# Substitutions in a minibinder against an HD-GYP domain-containing protein

The target is an HD-GYP domain-containing protein from Bacillota.

Target sequence: MFADLERHLNNTAAYAEIIGEKLDFSHSSLYNLVLSARLHDIGKSILKESILLKPGSLTEEEWAEIKKHPEIGCRIVQAMPGLSPIAEYILYHHERWDGKGYPRGLKGEKIPLISRIISIADSFDAMTSNRIYRKAMSREEAIAEIKRNAGTQFDPALVEICQEILINKILI

Starting binder sequence: MSPEDRREFNALFMRFARLYYLKIKYEGKDDKKHAYYLKKSDETLRKMEAILKKNNLNHAPAFLQ

In silico complex, binder last:
Amino acid sequence: MFADLERHLNNTAAYAEIIGEKLDFSHSSLYNLVLSARLHDIGKSILKESILLKPGSLTEEEWAEIKKHPEIGCRIVQAMPGLSPIAEYILYHHERWDGKGYPRGLKGEKIPLISRIISIADSFDAMTSNRIYRKAMSREEAIAEIKRNAGTQFDPALVEICQEILINKILI
Amino acid sequence: MSPEDRREFNALFMRFARLYYLKIKYEGKDDKKHAYYLKKSDETLRKMEAILKKNNLNHAPAFLQ
Repeated sequence: MFADLERHLNNTAAYAEIIGEKLDFSHSSLYNLVLSARLHDIGKSILKESILLKPGSLTEEEWAEIKKHPEIGCRIVQAMPGLSPIAEYILYHHERWDGKGYPRGLKGEKIPLISRIISIADSFDAMTSNRIYRKAMSREEAIAEIKRNAGTQFDPALVEICQEILINKILI
Repeated sequence: MSPEDRREFNALFMRFARLYYLKIKYEGKDDKKHAYYLKKSDETLRKMEAILKKNNLNHAPAFLQ
């Protein structure tokens, strides 16, 4: 696995764990949360290896395949011994609080709590990490963006909890 | 689990994920490729299950991360 992807998954899991601890998750729930965060892009990281070896630009078909990674990851994880309990959390980690996400358009609390936590943690890491074509935001800038999207992309109650943790207490 | 078993299991896990993805990719599009990748993913899964059974485990350990 490429070093940048490994770092992203480790960071996302670390942020998710801090959020889960603040919410007083049991040991078993925290284990499932952290494992789900580490595996949330399994269907995408395999595609990235295939795509990175390809000379030239990505086709429309390749882009469409990338957008299916929650479903692919869900099916991969379901096929593995003992991982079926986390498959739905991976499936729904791109659902939006407002119901405009994918793959099923789940709205609000119909989205599993673990998926809602991963969505915030994933976005926070993405905004605070340097990318090929984008400089990292400060943590304060990233939190402001997450707050702007509370009630649309993100669970507003979780955003309220995360702002204190991600600014004041989280040191990686 | 021994370091050797851990390394082998992690390698098989990544091989399985790639083979199963390819099985999904060709499902309904190329029956011969679908059958090939299904068969290879099943073979890989059985090797993973053997390592888990050898180590009295029912599921992939968190160290796969």

All structures and binding effects described here come from computation, not measurement.

## 1. F16L

F16L shrinks Phe16 in helix 1 of the starting binder, the first parent, which has no reliably modelled pose and so no assignable contacts. For this variant, predicted affinity relative to the parent falls. Its pose is also uncertain, leaving the loss unexplained, and it is discarded.

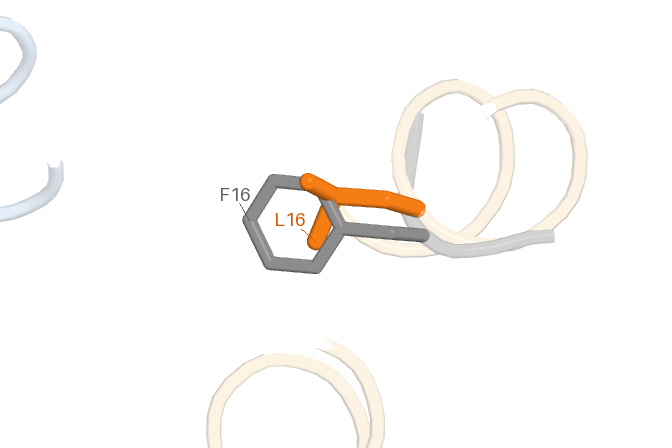
F16L is shown with the old side chain gray and the new one orange; target residues, blue in close-ups, are too distant to appear. The close-ups each come from a single predicted structure, whose polar contacts are dashed; a bond that most other predictions lack is treated as absent in the text.

## 2. F13V, E27D

These substitutions shorten the binder's Phe13 in helix 1 and Glu27 in a loop, neither with known partners. Relative to the parent, the variant is expected to bind worse. No dependable contacts emerge to implicate either change, and the parent stays.

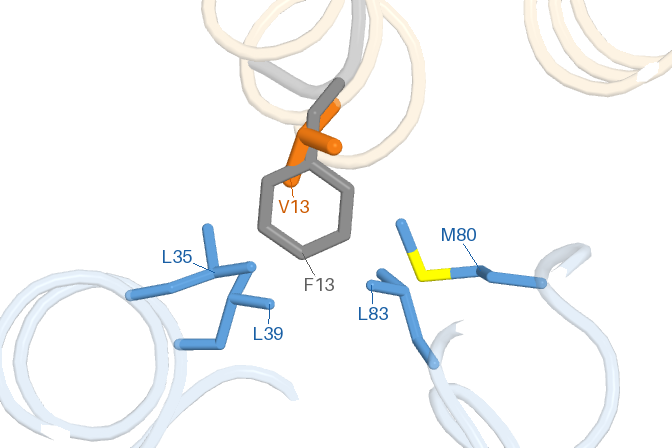
F13V is shown with target Leu35, Leu39, Met80 and Leu83.

## 3. R18M, Y20Q, I24E, Q65R

This trial redistributes charge and polarity across the binder's Arg18, Tyr20 and Ile24 in helix 1 and its terminal Gln65, all with undefined contacts. The variant loses predicted affinity. Its placement is too uncertain to suggest a cause, and it is dropped.

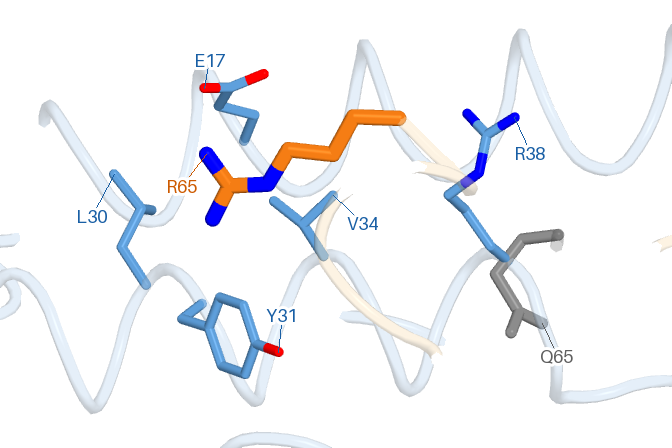
Q65R is shown with target Glu17, Leu30, Tyr31, Val34 and Arg38.

## 4. Y20H, E27I

The binder's Tyr20 takes a smaller ring and Glu27 becomes hydrophobic; neither has established partners. For this variant, computed affinity falls below the parent's. The binding mode remains unresolved, and neither substitution is kept.

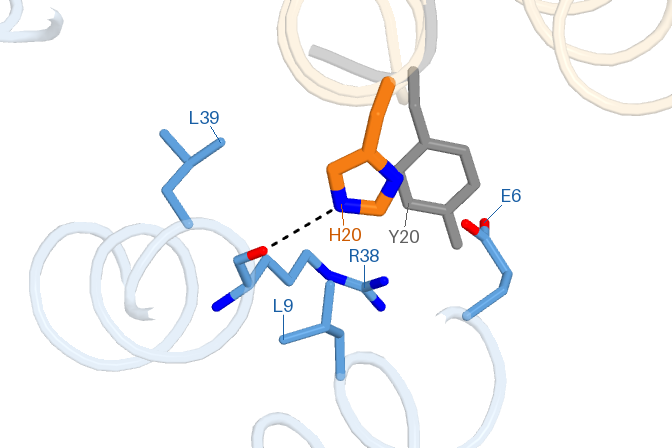
Y20H is shown with target Glu6, Leu9, Arg38 and Leu39.

## 5. F13V, Y21H

Smaller residues replace Phe13 and Tyr21, two aromatics of binder helix 1 whose contacts are unknown. The variant is predicted to bind worse than the parent and is set aside. Lost hydrophobic surface could contribute, but there is no trustworthy pose to support this.

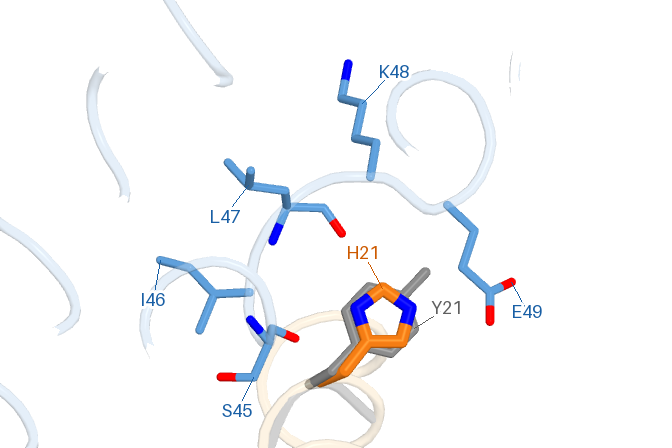
Y21H is shown with target Ser45, Ile46, Leu47, Lys48 and Glu49.

## 6. A17I, Y20H, L45G, Q65D

This trial alters the binder's Ala17 and Tyr20 in helix 1, Leu45 in helix 2 and the terminal Gln65, again without defined contacts. The variant loses modelled affinity and is not retained. Glycine may destabilize helix 2, although the unsettled pose and simultaneous changes leave the cause open.

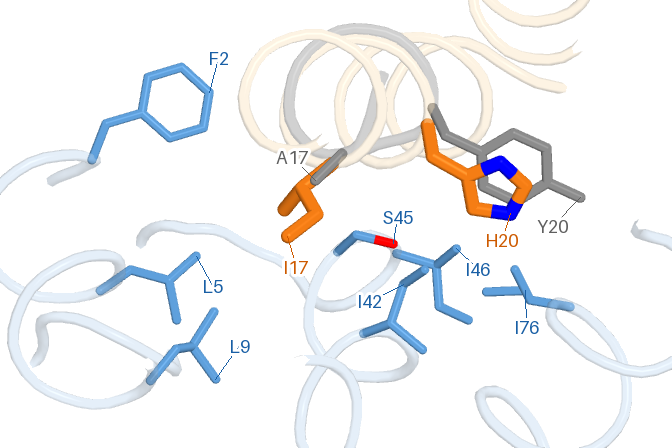
Y20H and A17I are shown with target residues including Leu9, Ile42, Ile46 and Ile76.

## 7. S41A, N58T, H59L, F63M

The substitutions replace the binder's Ser41 in helix 2, Asn58 in a loop, and His59 and Phe63 in helix 3, none with assignable partners. For this variant, predicted affinity relative to the parent rises, and it becomes the new parent.

The binder now adopts a well-defined pose. Its Leu59 rests against target Met80 and Leu83, and its Met63 grazes target Leu35, Arg38 and Leu39. Binder Ala41 and Thr58 make no consistent contact. Leucine plausibly suits the nonpolar Met80–Leu83 patch better than polar histidine does, but its contribution is not isolated from the other three.

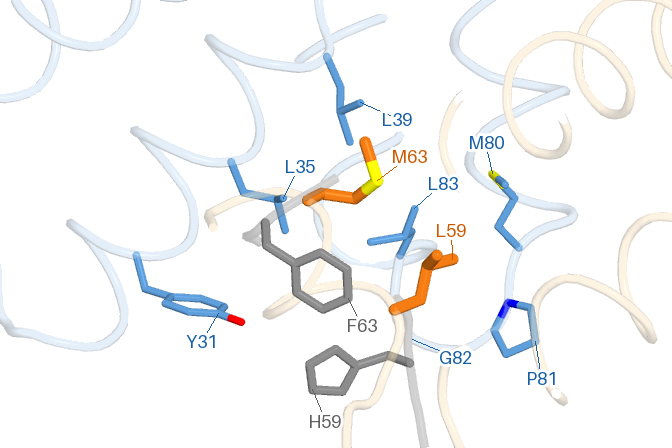
H59L and F63M are shown with target residues including Leu35, Leu39, Met80 and Leu83.

## 8. P61E

Pro61, in binder helix 3, lightly contacts target Tyr31 and is changed to glutamate. Relative to the parent, P61E is predicted to bind far better, and it is carried forward.

Glu61 makes the same marginal contact, so the contacts do not explain the gain. Glutamate is generally favorable near the start of a helix and frees the backbone from proline's constraint, which may help helix 3 settle against the target.

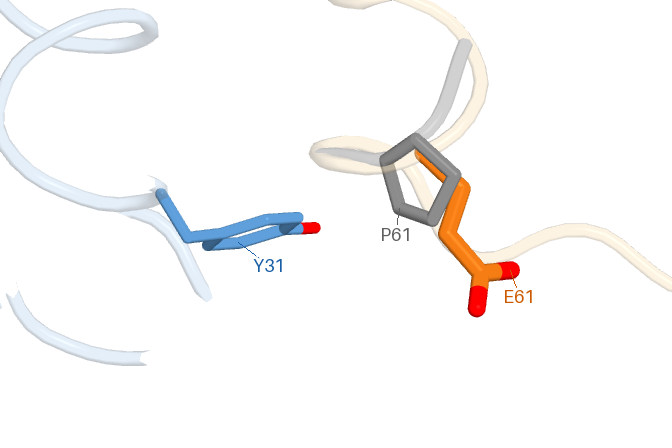
P61E is shown with target Tyr31.

## 9. R18V, Y21W, I24V, L59K

In binder helix 1, Arg18 skims target Ile46 and Glu49, Tyr21 lies against target Ile46, Leu47 and Ile72, and Ile24 leans on target Arg75. Binder Leu59 covers target Met80 and Leu83. With all four replaced, the variant loses much of its predicted affinity, and the parent stays.

The pose becomes unreliable again. Lys59 would bring a charge to a hydrophobic patch, and Trp21 may be too bulky for its site, but no single substitution can be blamed.

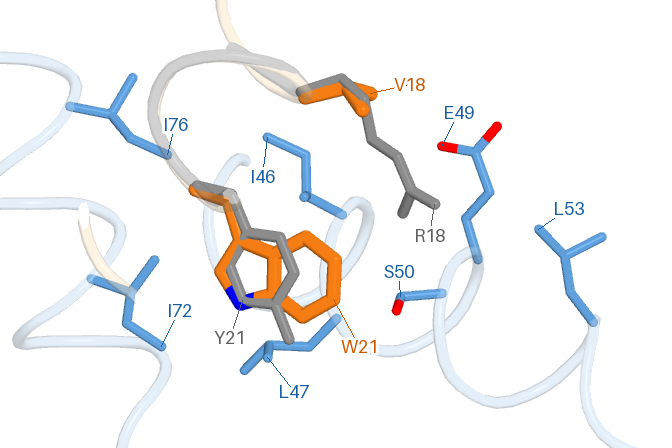
Y21W and R18V are overlaid on the parent's pose, with target residues including Ile46, Leu47, Glu49 and Ile72.

## 10. F16L, I24V

Both substitutions trim binder helix 1, where Phe16 sits on target Ala79 and Met80, and Ile24 on target Arg75. For this variant, computed affinity relative to the parent falls sharply, and it is discarded.

Leu16 retains only Met80, and Val24 just reaches Arg75. Binder Tyr20 also loses target Ile76, binder Glu27 loses its salt bridge to Arg75, and binder Lys23 is no longer near that arginine. The smaller side chains seem to loosen this whole stretch of the interface, though their effects cannot be separated.

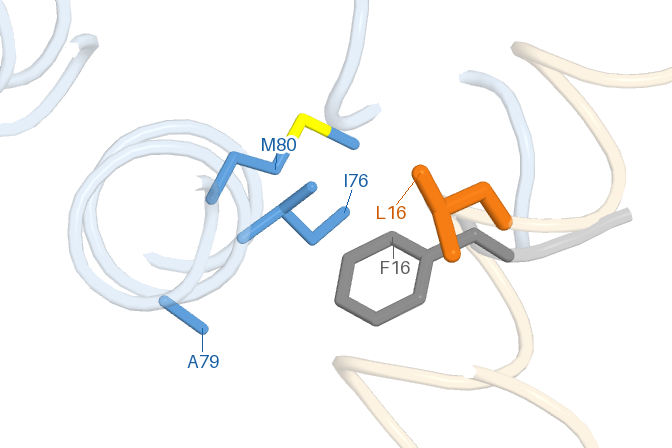
F16L is shown with target Ile76, Ala79 and Met80.

## 11. E27K, L45V

E27K reverses the charge of the binder loop residue that pairs with target Arg75, while L45V shortens the helix 2 residue resting on target Pro81. The variant is expected to bind far worse than the parent and is dropped.

No dependable pose remains. Repulsion between Lys27 and Arg75 is a likely factor, and poorer packing against Pro81 may add to it.

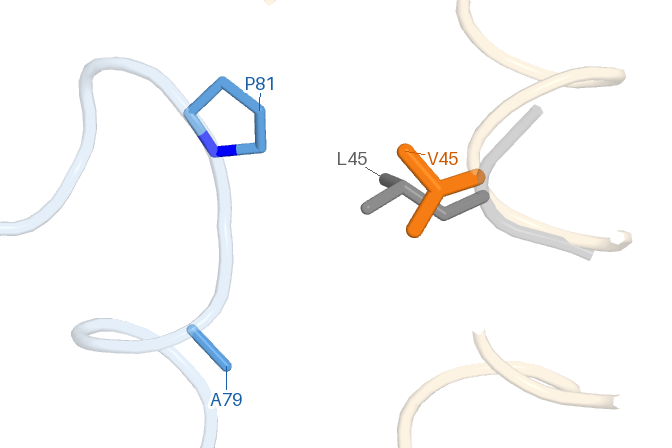
L45V is shown with target Ala79 and Pro81.

## 12. E27M

Here binder Glu27, the salt-bridge partner of target Arg75, is alone replaced, by neutral methionine. The E27M variant loses a great deal of predicted affinity and is not kept.

Met27 only brushes Arg75. Binder Lys23 no longer sits near that like charge, but any relief evidently fails to compensate. The result suggests that the charge pair matters and that a flexible, uncharged side chain cannot stand in for it.

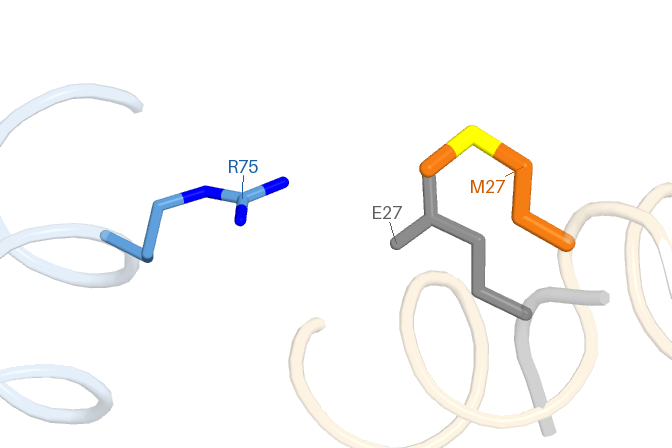
E27M is shown with target Arg75.

## 13. I24Q

Polar glutamine replaces binder Ile24, which lies against target Arg75. For the I24Q variant, modelled affinity relative to the parent falls steeply, so isoleucine stays.

Gln24 still packs against Arg75, but that arginine loses its salt bridge with binder Glu27 and its proximity to binder Lys23. The bridge also disappears with Val24 in trial 10. Isoleucine's size and nonpolar shape may therefore hold Arg75 where Glu27 can reach it.

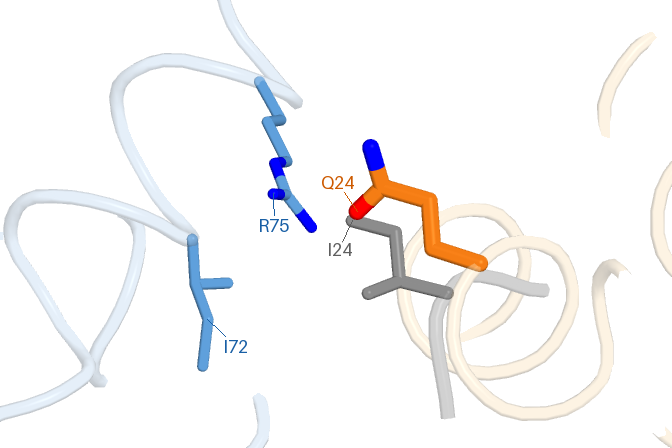
I24Q is shown with target Ile72 and Arg75.

## 14. R18K, Y20E, T58S, L59F

Of the binder residues replaced, Arg18 lightly contacts target Ile46 and Glu49, and Thr58 grazes target Tyr31. Tyr20 packs against target Ile76 and Ala79, and Leu59 against target Met80 and Leu83. Relative to the parent, the variant is predicted to bind worse, and it is set aside.

Lys18 now rests on Ile46, Phe59 adds target Pro81, and binder Leu64 gains a backbone hydrogen bond to target Arg38. However, Glu20 keeps only Ala79, Ser58 has no lasting contact, binder Phe13 loses target Leu39, and binder Lys23 parts from target Arg75. Exchanging an aromatic ring for a charge beside Ile76 may outweigh the gains, although that change is not tested alone.

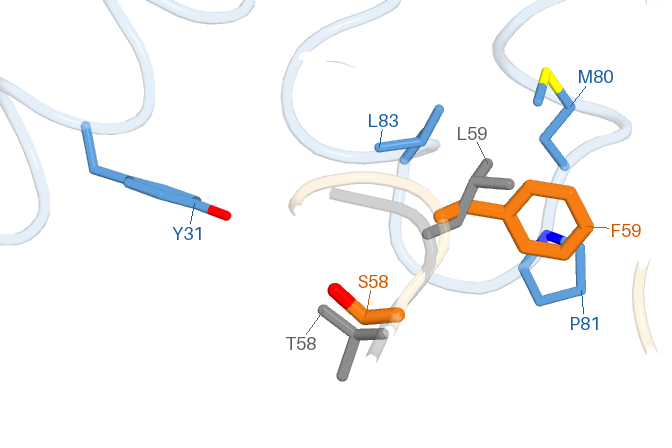
L59F and T58S are shown with target Tyr31, Met80, Pro81 and Leu83.

## 15. L59W

L59W enlarges the binder residue seated on target Met80 and Leu83. The variant suffers a large loss of predicted affinity, and leucine is retained.

Trp59 keeps both partners and adds target Pro81, while binder Leu64 gains the backbone hydrogen bond to target Arg38. Yet binder Phe13, Ala17 and Leu45 lose their packing on target Leu39, Ile42 and Pro81, respectively. The large ring may wedge the other helices away, consistent with the lost Phe13 contact in the Phe59 variant.

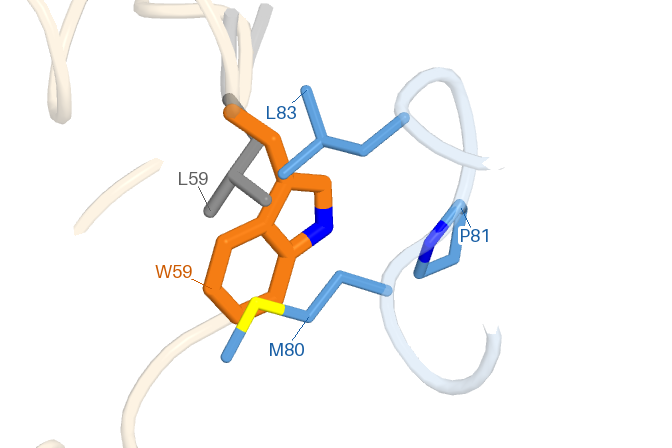
L59W is shown with target Met80, Pro81 and Leu83.

## 16. H34S, A50K

These substitutions replace His34 and Ala50 in binder helix 2, neither of which consistently touches the target. For this variant, predicted affinity relative to the parent rises, and both are kept.

Ser34 and Lys50 likewise make no stable contact, so the gain has no direct interface explanation. An effect on the binder's own fold or surface charge is possible.

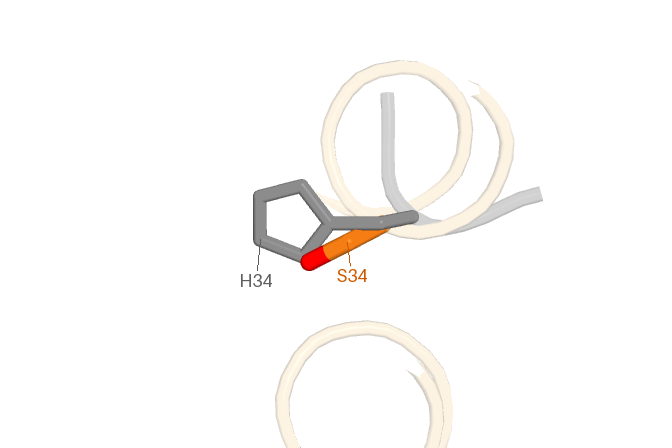
H34S is shown, with no target residue near enough to be drawn.

## The final design and what the target favors

The best design is the trial 16 variant, which carries H34S, S41A, A50K, N58T, H59L, P61E and F63M. It has a confidently modelled interface and is predicted to bind far better than the starting binder.

Final binder sequence: MSPEDRREFNALFMRFARLYYLKIKYEGKDDKKSAYYLKKADETLRKMEKILKKNNLTLAEAMLQ

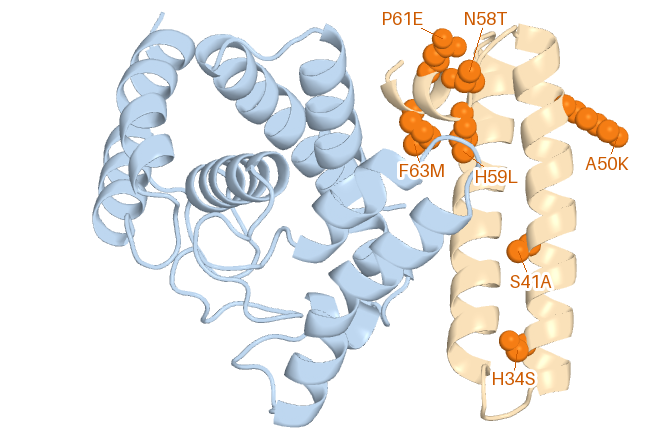
The final complex is shown with the target pale blue, the binder pale orange and side chains that differ from the start as orange spheres.

The predictions favor a largely hydrophobic binding face. In binder helix 1, Phe13, Met14 and the small Ala17 gather on target Ile42. The binder's aromatic Phe16 covers target Ala79 and Met80, its Tyr20 meets target Arg75, Ile76 and Ala79, and its Tyr21 meets target Ile46 and Ile72. Binder Leu45 rests on target Pro81, while binder Ala60 and Leu64 engage the target helix bearing Tyr31. Most of these preferences rest on modelled contacts or combined substitutions.

Single substitutions give firmer predictions. They favor leucine at binder position 59 against target Met80 and Leu83, and isoleucine at 24 with an acidic residue at 27 to engage target Arg75. They also favor glutamate over proline at binder position 61, despite its minimal contact.

The predictions argue against removing the charge at binder position 27, making 24 polar or placing a bulky ring at 59, even when it adds local contacts. Less directly, they disfavor shrinking the helix 1 aromatics or setting charges against the target's hydrophobic patches.